Fitting a nanobody to a VOC domain-containing protein

The site on this VOC domain-containing protein mixes aromatic rings with acidic and polar side chains. A binder faces the problem of covering the oily surfaces without stripping water from charged groups that then have no partner. Every structure and binding outcome here is a computational estimate, and none has been measured.

Target sequence: MKNRVTGIGGLFFKSDDPKAAKEWYKKHLGFNTDDYGSTFWWQNKEGNDCSTQWSPFTKDTSYFEPSKKDFMFNYRVENLVELLAELEKEGVTIVGEMQEFEYGKFGWILDNEGNKIELWEPIDAAFK

Starting nanobody: QVQLQESGGGLVQAGGSLRLSCAGSGRISDFFIIAWFRQAPGKEREFVSSIEVQNDNKVYRDSVKGRFTIARDNAANAVYLQMNSLKPEDTAVYYCAAERPFSPVQYWGQGTQVTVSS

Predicted complex (target, then binder):
Amino acid sequence: MKNRVTGIGGLFFKSDDPKAAKEWYKKHLGFNTDDYGSTFWWQNKEGNDCSTQWSPFTKDTSYFEPSKKDFMFNYRVENLVELLAELEKEGVTIVGEMQEFEYGKFGWILDNEGNKIELWEPIDAAFK
Amino acid sequence: QVQLQESGGGLVQAGGSLRLSCAGSGRISDFFIIAWFRQAPGKEREFVSSIEVQNDNKVYRDSVKGRFTIARDNAANAVYLQMNSLKPEDTAVYYCAAERPFSPVQYWGQGTQVTVSS
């Protein structure tokens, strides 16, 4: 039985001051930070390099809409087109249209509590 | 490397209209959101309006609602801000900014001056 989600791709949260947050995490927890936040590299069971993004966002961002929560999680998936089709058949709310960019394919859904979830078919090399 | 350029600013009498344009070196359709901000001398930069590129969701600052209209034109690779019924309080440098999906990084233009005389 095949897992649909293969890992955590992103931890996004709203911050009063993203620059100050990045400085605090760099100073006290040793994060390597850049304009995006911080990228954490790990290896899956097959030994492939995978990335997880940690990013503070300003509170005025629309990226988490329609969710009103101060966070959004990104989950890595193997085949986003197929997964979104299956989720729609299961009655899961699809938010917007799937988008394709240099870092992979992106889709959005709502969970049973209205939290926005970002689903990502990754191109990890874009972060190296 | 994304570069944004505003145009269309100028001097106009109160009650007049201006149309600002935001164009980029890359495709506007590659962004999640394009927004207009403004900054008057001695004041903090403030949000004016935004448009989500994929779903046409538009947001306006309350003080410009009904007077300003944001729109995109993918064929022209541009986002416009139509400003009607202009007031002296709208005087500012207007900036466009863009955000990509999966990124908190904002890309900014150099700004265009709008001056509304009474």
């Amino acid at each position: 039985m095949k897992n649909r989600v293969t890992g955590i791709g992103g931890l996004f949260f709203k911050s009063d001051d993203p620059k100050a947050a990045k400085e605090w995490y760099k100073k006290h927890l040793g994060f390597n930070t850049d304009d995006y936040g911080s990228t954490f590299w790990w290896q899956n069971k097959e030994g492939n390099d995978c990335s997880t993004q940690w990013s503070p966002f300003t509170k005025d961002t629309s990226y988490f809409e329609p969710s009103k929560k101060d966070f959004m999680f990104n989950y890595r998936v193997e085949n986003l087109v197929e997964l979104l089709a299956e989720l729609e058949k299961e009655g899961v709310t699809i938010v917007g249209e799937m988008q394709e960019f240099e870092y992979g394919k992106f889709g959005w859904i709502l969970d049973n509590e209205g939290n926005k979830i970002e689903l990502w078919e990754p191109i990890d090399a874009a972060f190296k | 490397q994304v570069q944004l350029q505003e145009s269309g600013g100028g001097l106009v009498q109160a009650g007049g209209s201006l149309r600002l344009s935001c164009a980029g070196s890359g495709r506007i359709s590659d962004f999640f959101i394009i927004a207009w901000f403004r900054q008057a001398p001695g004041k903090e930069r403030e949000f004016v309006s935004s448009i989500e590129v994929q779903n046409d969701n538009k947001v306006y600052r309350d003080s410009v609602k009904g007077r300003f209209t944001i729109a995109r034109d993918n064929a022209a690779n541009a986002v416009y801000l139509q400003m009607n019924s202009l007031k002296p309080e709208d005087t500012a440098v207007y900036y466009c900014a863009a955000e990509r999906p999966f990124s908190p990084v904002q890309y900014w233009g150099q700004g265009t001056q709008v001056t509304v005389s009474s």

Numbering runs sequentially along each chain, without an antibody scheme, and residues belong to the binder unless labelled as the target's. Each design is made from the current lead and compared with it. The first lead is the starting nanobody, which the prediction cannot place reliably on the target.

Swap in I28L in CDR1 and Q54K in CDR2, and predicted binding stays about the same. K54 lies against target Q99 and F101, while L28 finds no consistent partner. Neither substitution is carried forward.

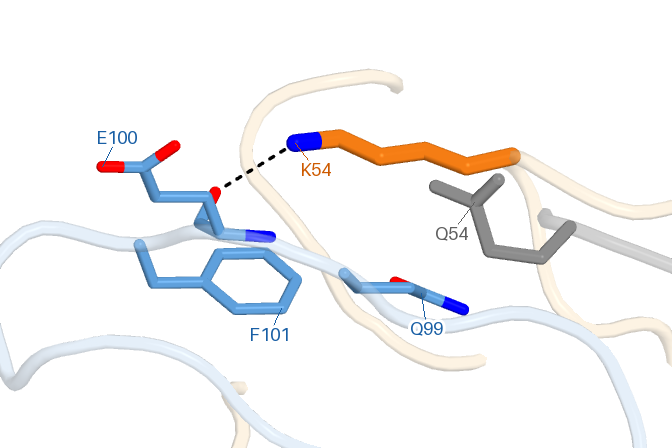
Q54K beside target Q99, E100 and F101, with the old side chain gray, the new one orange and target residues blue. These views use one predicted model apiece and draw its polar contacts as dashes; some don't hold up in repeat predictions, and the text doesn't count them.

For this binder, E52M in CDR2 with F102I and V105S in CDR3 hinders predicted binding. The design gives up a charge, a ring and a small hydrophobic group, but yields no dependable structure to show which matters.

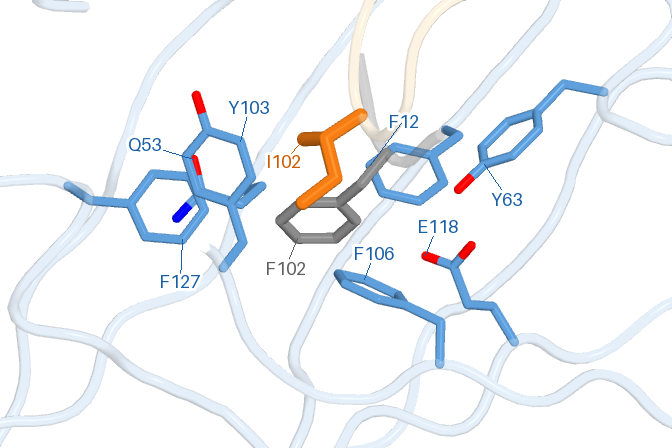
F102I among target F12, Y63, F106 and F127.

Applied together, D30F in CDR1 and F102Y and P104F in CDR3 are predicted to be detrimental. Despite the added aromatic surface, the nanobody's placement remains uncertain.

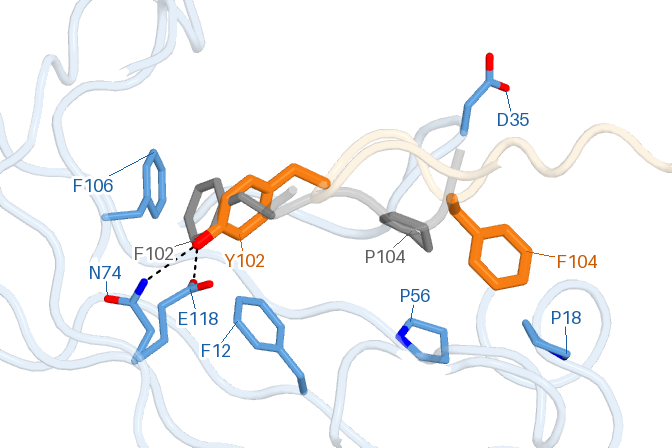
F102Y and P104F with target F12, D35, P56 and F106.

Swap in E99K, R100V and P104I, all in CDR3, and the nanobody ends up a weaker predicted binder. One charge is reversed, another removed and a rigid proline lost, with no reliable contacts to separate their effects.

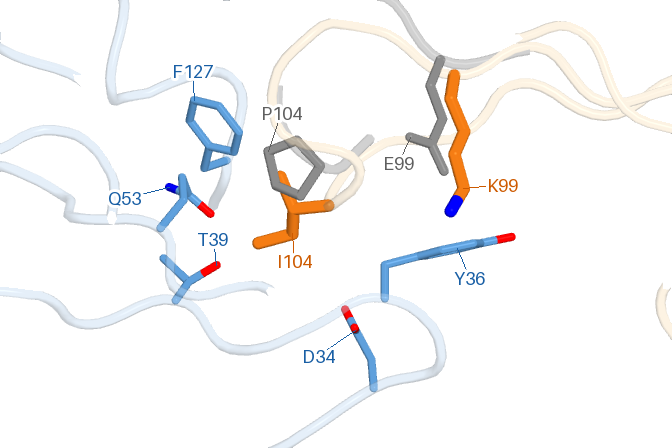
P104I and E99K near target Y36, Q53 and F127, with the old binder laid onto the new pose.

F32N in CDR1 with P101E in CDR3 hinders modelled binding. Both replace nonpolar side chains with polar ones, which may be costly to bury, although the geometry is too uncertain to tell.

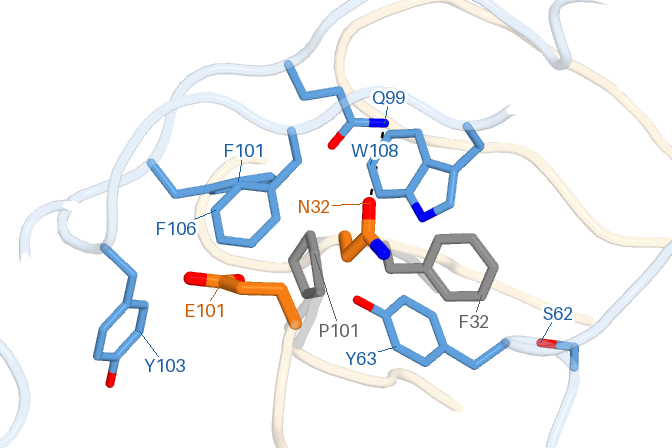
F32N and P101E with target Y63, F101, F106 and W108.

Applied to this binder, D30R in CDR1 and S103K in CDR3 are predicted to be neutral. R30 only grazes target F101, while K103 rests on target Y36 and Y103 and hydrogen bonds to the latter. These plausible contacts bring no clear advantage, so the starting nanobody remains the current lead.

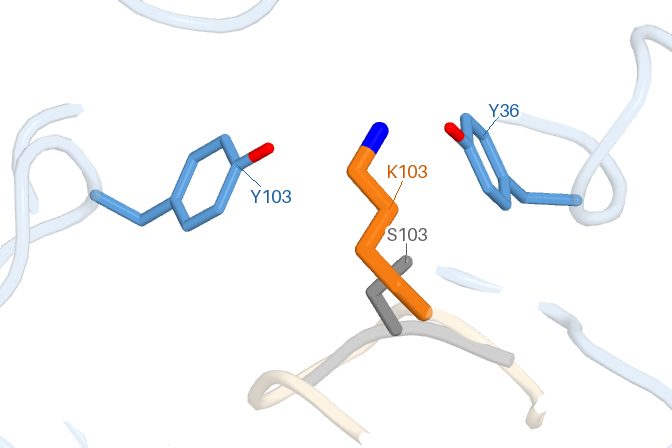
S103K beside target Y36 and Y103.

Put E99F, S103Y and P104W into CDR3, and expected binding weakens. Three large rings may crowd the loop, but no settled arrangement emerges to confirm that.

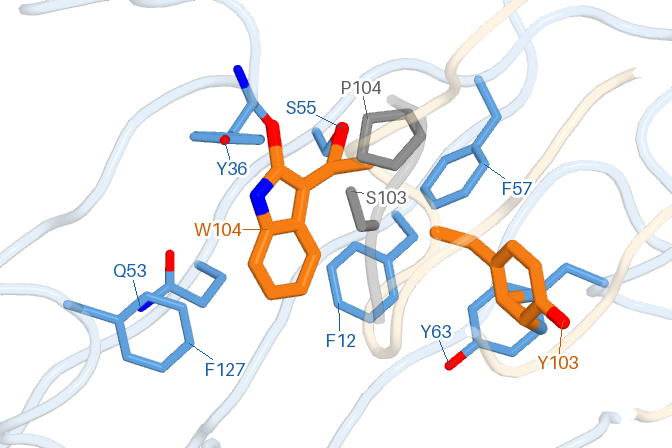
P104W and S103Y with target F12, Y36, F57 and Y63.

The combination of F32M, P101Y and P104F hinders computed binding. Replacing both CDR3 prolines could loosen the loop as well as enlarge it, though again there are no trustworthy contacts to consult.

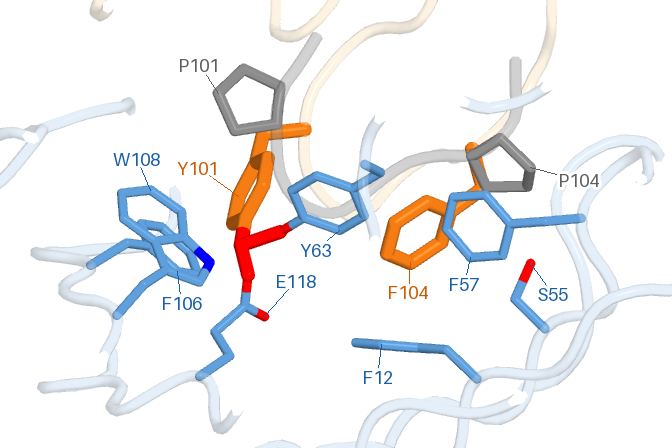
P104F and P101Y with target F57, Y63, F106 and W108.

Applied together, N55D in CDR2 and P101V in CDR3 are predicted to be strongly beneficial. The nanobody now takes a definite position, with V101 against target F101, F106 and W108. D55 hydrogen bonds to target Q99 and the backbone of target E97, despite lying close to that glutamate's like charge. A compact hydrocarbon plausibly suits the aromatic patch while the aspartate anchors CDR2, but the credit cannot be divided. This design becomes the current lead.

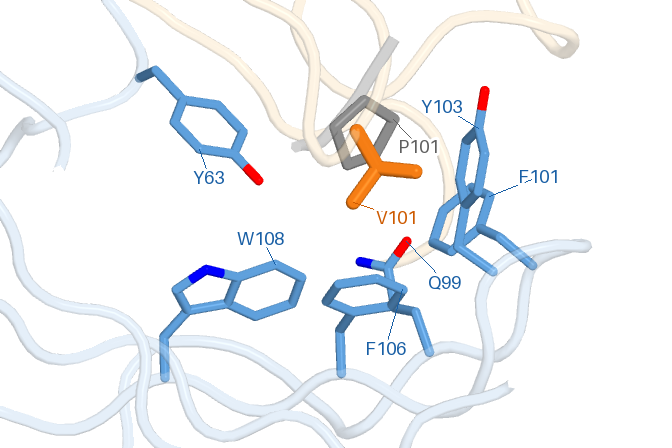
P101V among target Y63, F101, F106 and W108.

Swap in F102M alone, and the result is a weaker predicted binder. In the current lead, F102 nestles among target F12, Q53, Y103, F106, W120 and F127, and its backbone hydrogen bonds to target Y63. Methionine keeps all of this except the contact with target Y103, suggesting that a flexible chain fills the pocket less fully than a ring. Elsewhere, framework F37 leaves target T61, while Q54 reaches target F101 and D55 eases away from the charge of target E97.

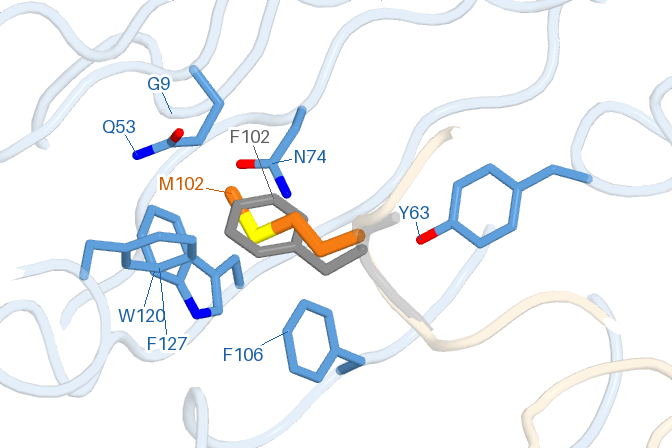
F102M among target Q53, Y63, F106, W120 and F127.

For this binder, S103D hinders predicted binding. Aspartate touches target Y36 as serine does, but I33, F37 and R45 lose their respective contacts with target Y63, T61 and D60. An extra negative charge may sit poorly at this acidic site and shift the whole nanobody.

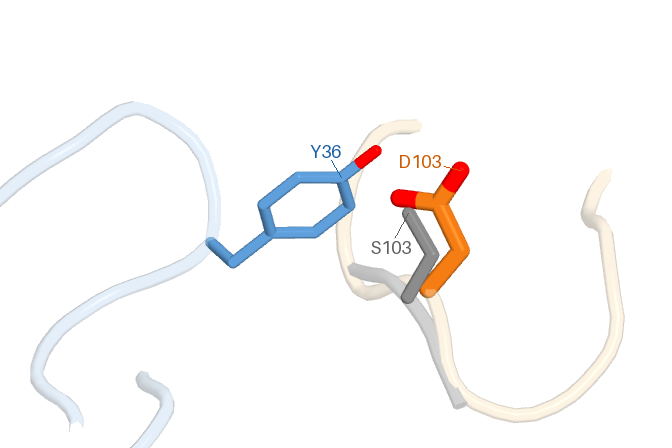
S103D beside target Y36.

Applied to the current lead, I33N in CDR1 and F102W are predicted to be severely detrimental. N33 trades isoleucine's packing against target S62 and Y63 for a hydrogen bond to that serine, and W102 occupies the pocket but misses target Y103. Framework contacts with target D60 and T61 disappear, as does the bond from D55 to target Q99. Lost hydrophobic cover, an oversized ring or both could be responsible.

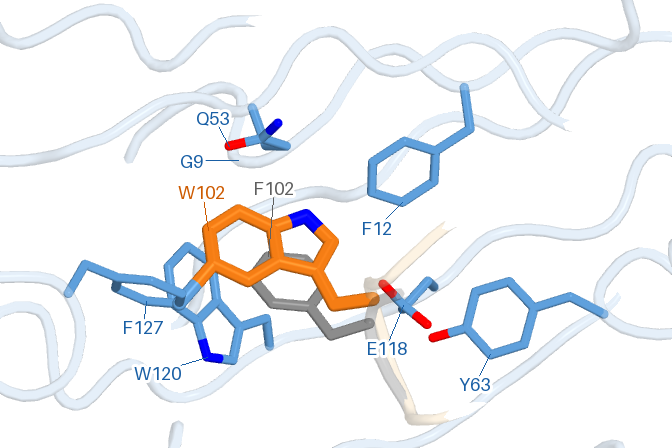
F102W among target F12, Q53, Y63, W120 and F127.

Swap in Q54K, F102M and V105I, and the nanobody ends up a stronger predicted binder. K54 spans target Q99 and F101, where glutamine meets only the former. I105 settles against target Y36, whereas valine merely brushes target D35, and M102 again loses target Y103. Since F102M alone is unfavorable, the gain probably comes from one or both of its longer companions, or from how the three fit together. All three enter the current lead.

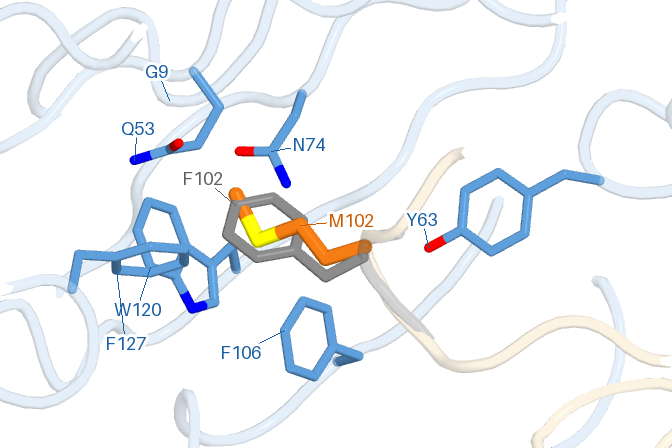
F102M with target Q53, N74, F106, W120 and F127.

In CDR3, S103T with Q106I hinders modelled binding. T103 keeps target Y36 and adds target Y103, and V101 gains target Y63. However, I106 only leans on target D60 and T61, whereas glutamine hydrogen bonds to target T58 and the backbone of target D60. E99 also loses its bond to the backbone of target Y63, and K54 leaves target Q99. The added packing apparently fails to repay the lost polar interactions.

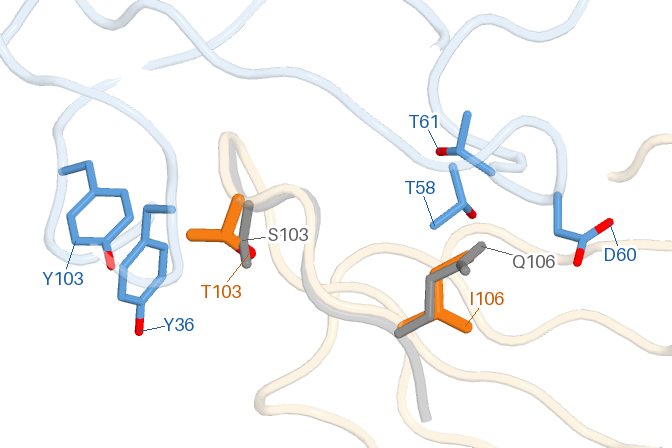
Q106I and S103T with target Y36, T58, D60, T61 and Y103.

Applied together, I33R and S103P are predicted to be highly detrimental. In the current lead, I33 covers target S62 and Y63 and S103 meets target Y36, but the new design can no longer be placed reliably. A long charged side chain may not fit at position 33, or proline may distort CDR3.

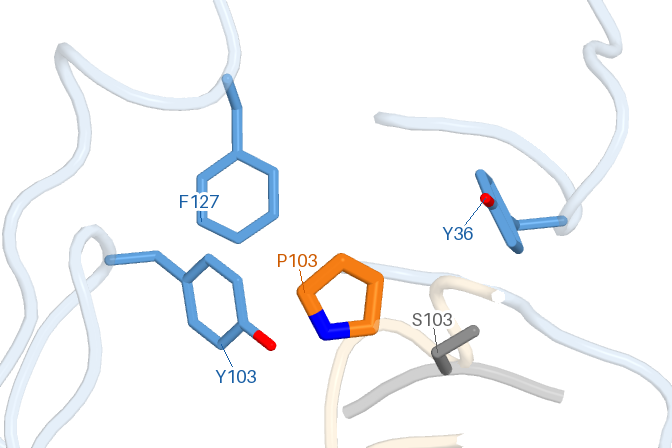
S103P with target Y36, Y103 and F127.

Swap in N57Y in CDR2, and predicted binding strengthens. Asparagine contacts only target G96, while tyrosine extends over target V95 as well. Glycine leaves its backbone exposed, so a flat ring can plausibly cover it and the neighboring valine together. The substitution is kept.

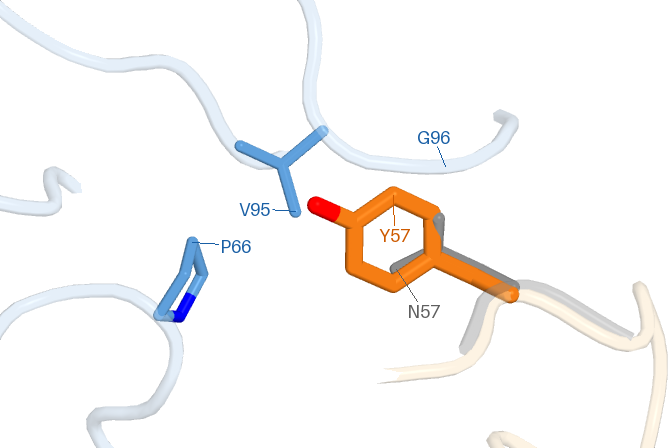
N57Y with target P66, V95 and G96.

For this binder, the reversion D55N with P104A hinders predicted binding. N55 loses aspartate's hydrogen bonds and only skims target G96, E97 and Q99. A104 retains target F57 but gives up proline's contacts with target Y36 and S55. Either loss could explain the decline, and the current lead stands.

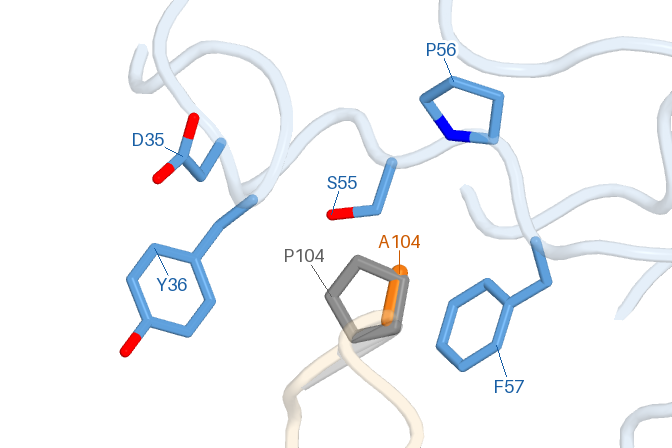
P104A with target Y36, S55 and F57.

The best design overall carries Q54K, N55D, N57Y, P101V, F102M and V105I. It is predicted to bind far better than the starting nanobody, through a confidently modelled interface.

Final sequence: QVQLQESGGGLVQAGGSLRLSCAGSGRISDFFIIAWFRQAPGKEREFVSSIEVKDDYKVYRDSVKGRFTIARDNAANAVYLQMNSLKPEDTAVYYCAAERVMSPIQYWGQGTQVTVSS

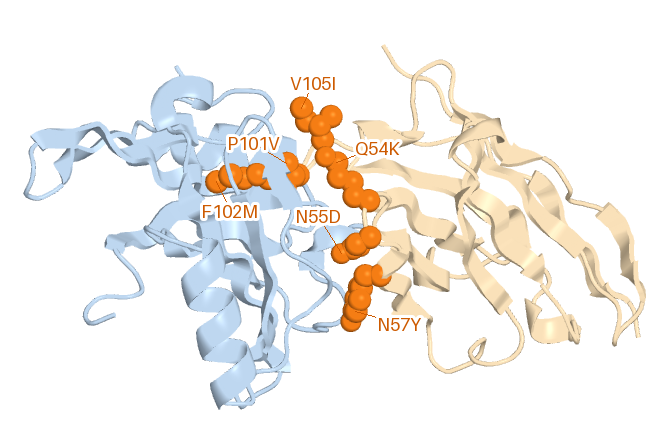
The final complex, with the target pale blue, the binder pale orange and the side chains that differ from the start as orange spheres.

The predictions favor a hydrophobic CDR3 of moderate bulk against the target's aromatic residues. V101 covers target F101, F106 and W108, while P104 and I105 meet target Y36. Position 102 fills the pocket lined by target F12, W120 and F127, where phenylalanine does better in the direct comparison and methionine serves alongside K54 and I105. In CDR2, the predictions favor tyrosine at 57, the only gain traced to a single substitution, with aspartate at 55 for hydrogen bonding and lysine at 54 reaching target F101.

Around this core, the modelled interface keeps hydrophobic F32 and I33, hydrogen bonds from E99 and Q106 to the target stretch between T58 and Y63, and a salt bridge from framework R45 to target D60. The predictions disfavor aspartate in place of serine at 103. With less certainty, because these substitutions come in groups, they also argue against polar or charged residues at 33, tryptophan at 102, replacing proline at 104, and trading the hydrogen bonds of Q106 for hydrophobic contact.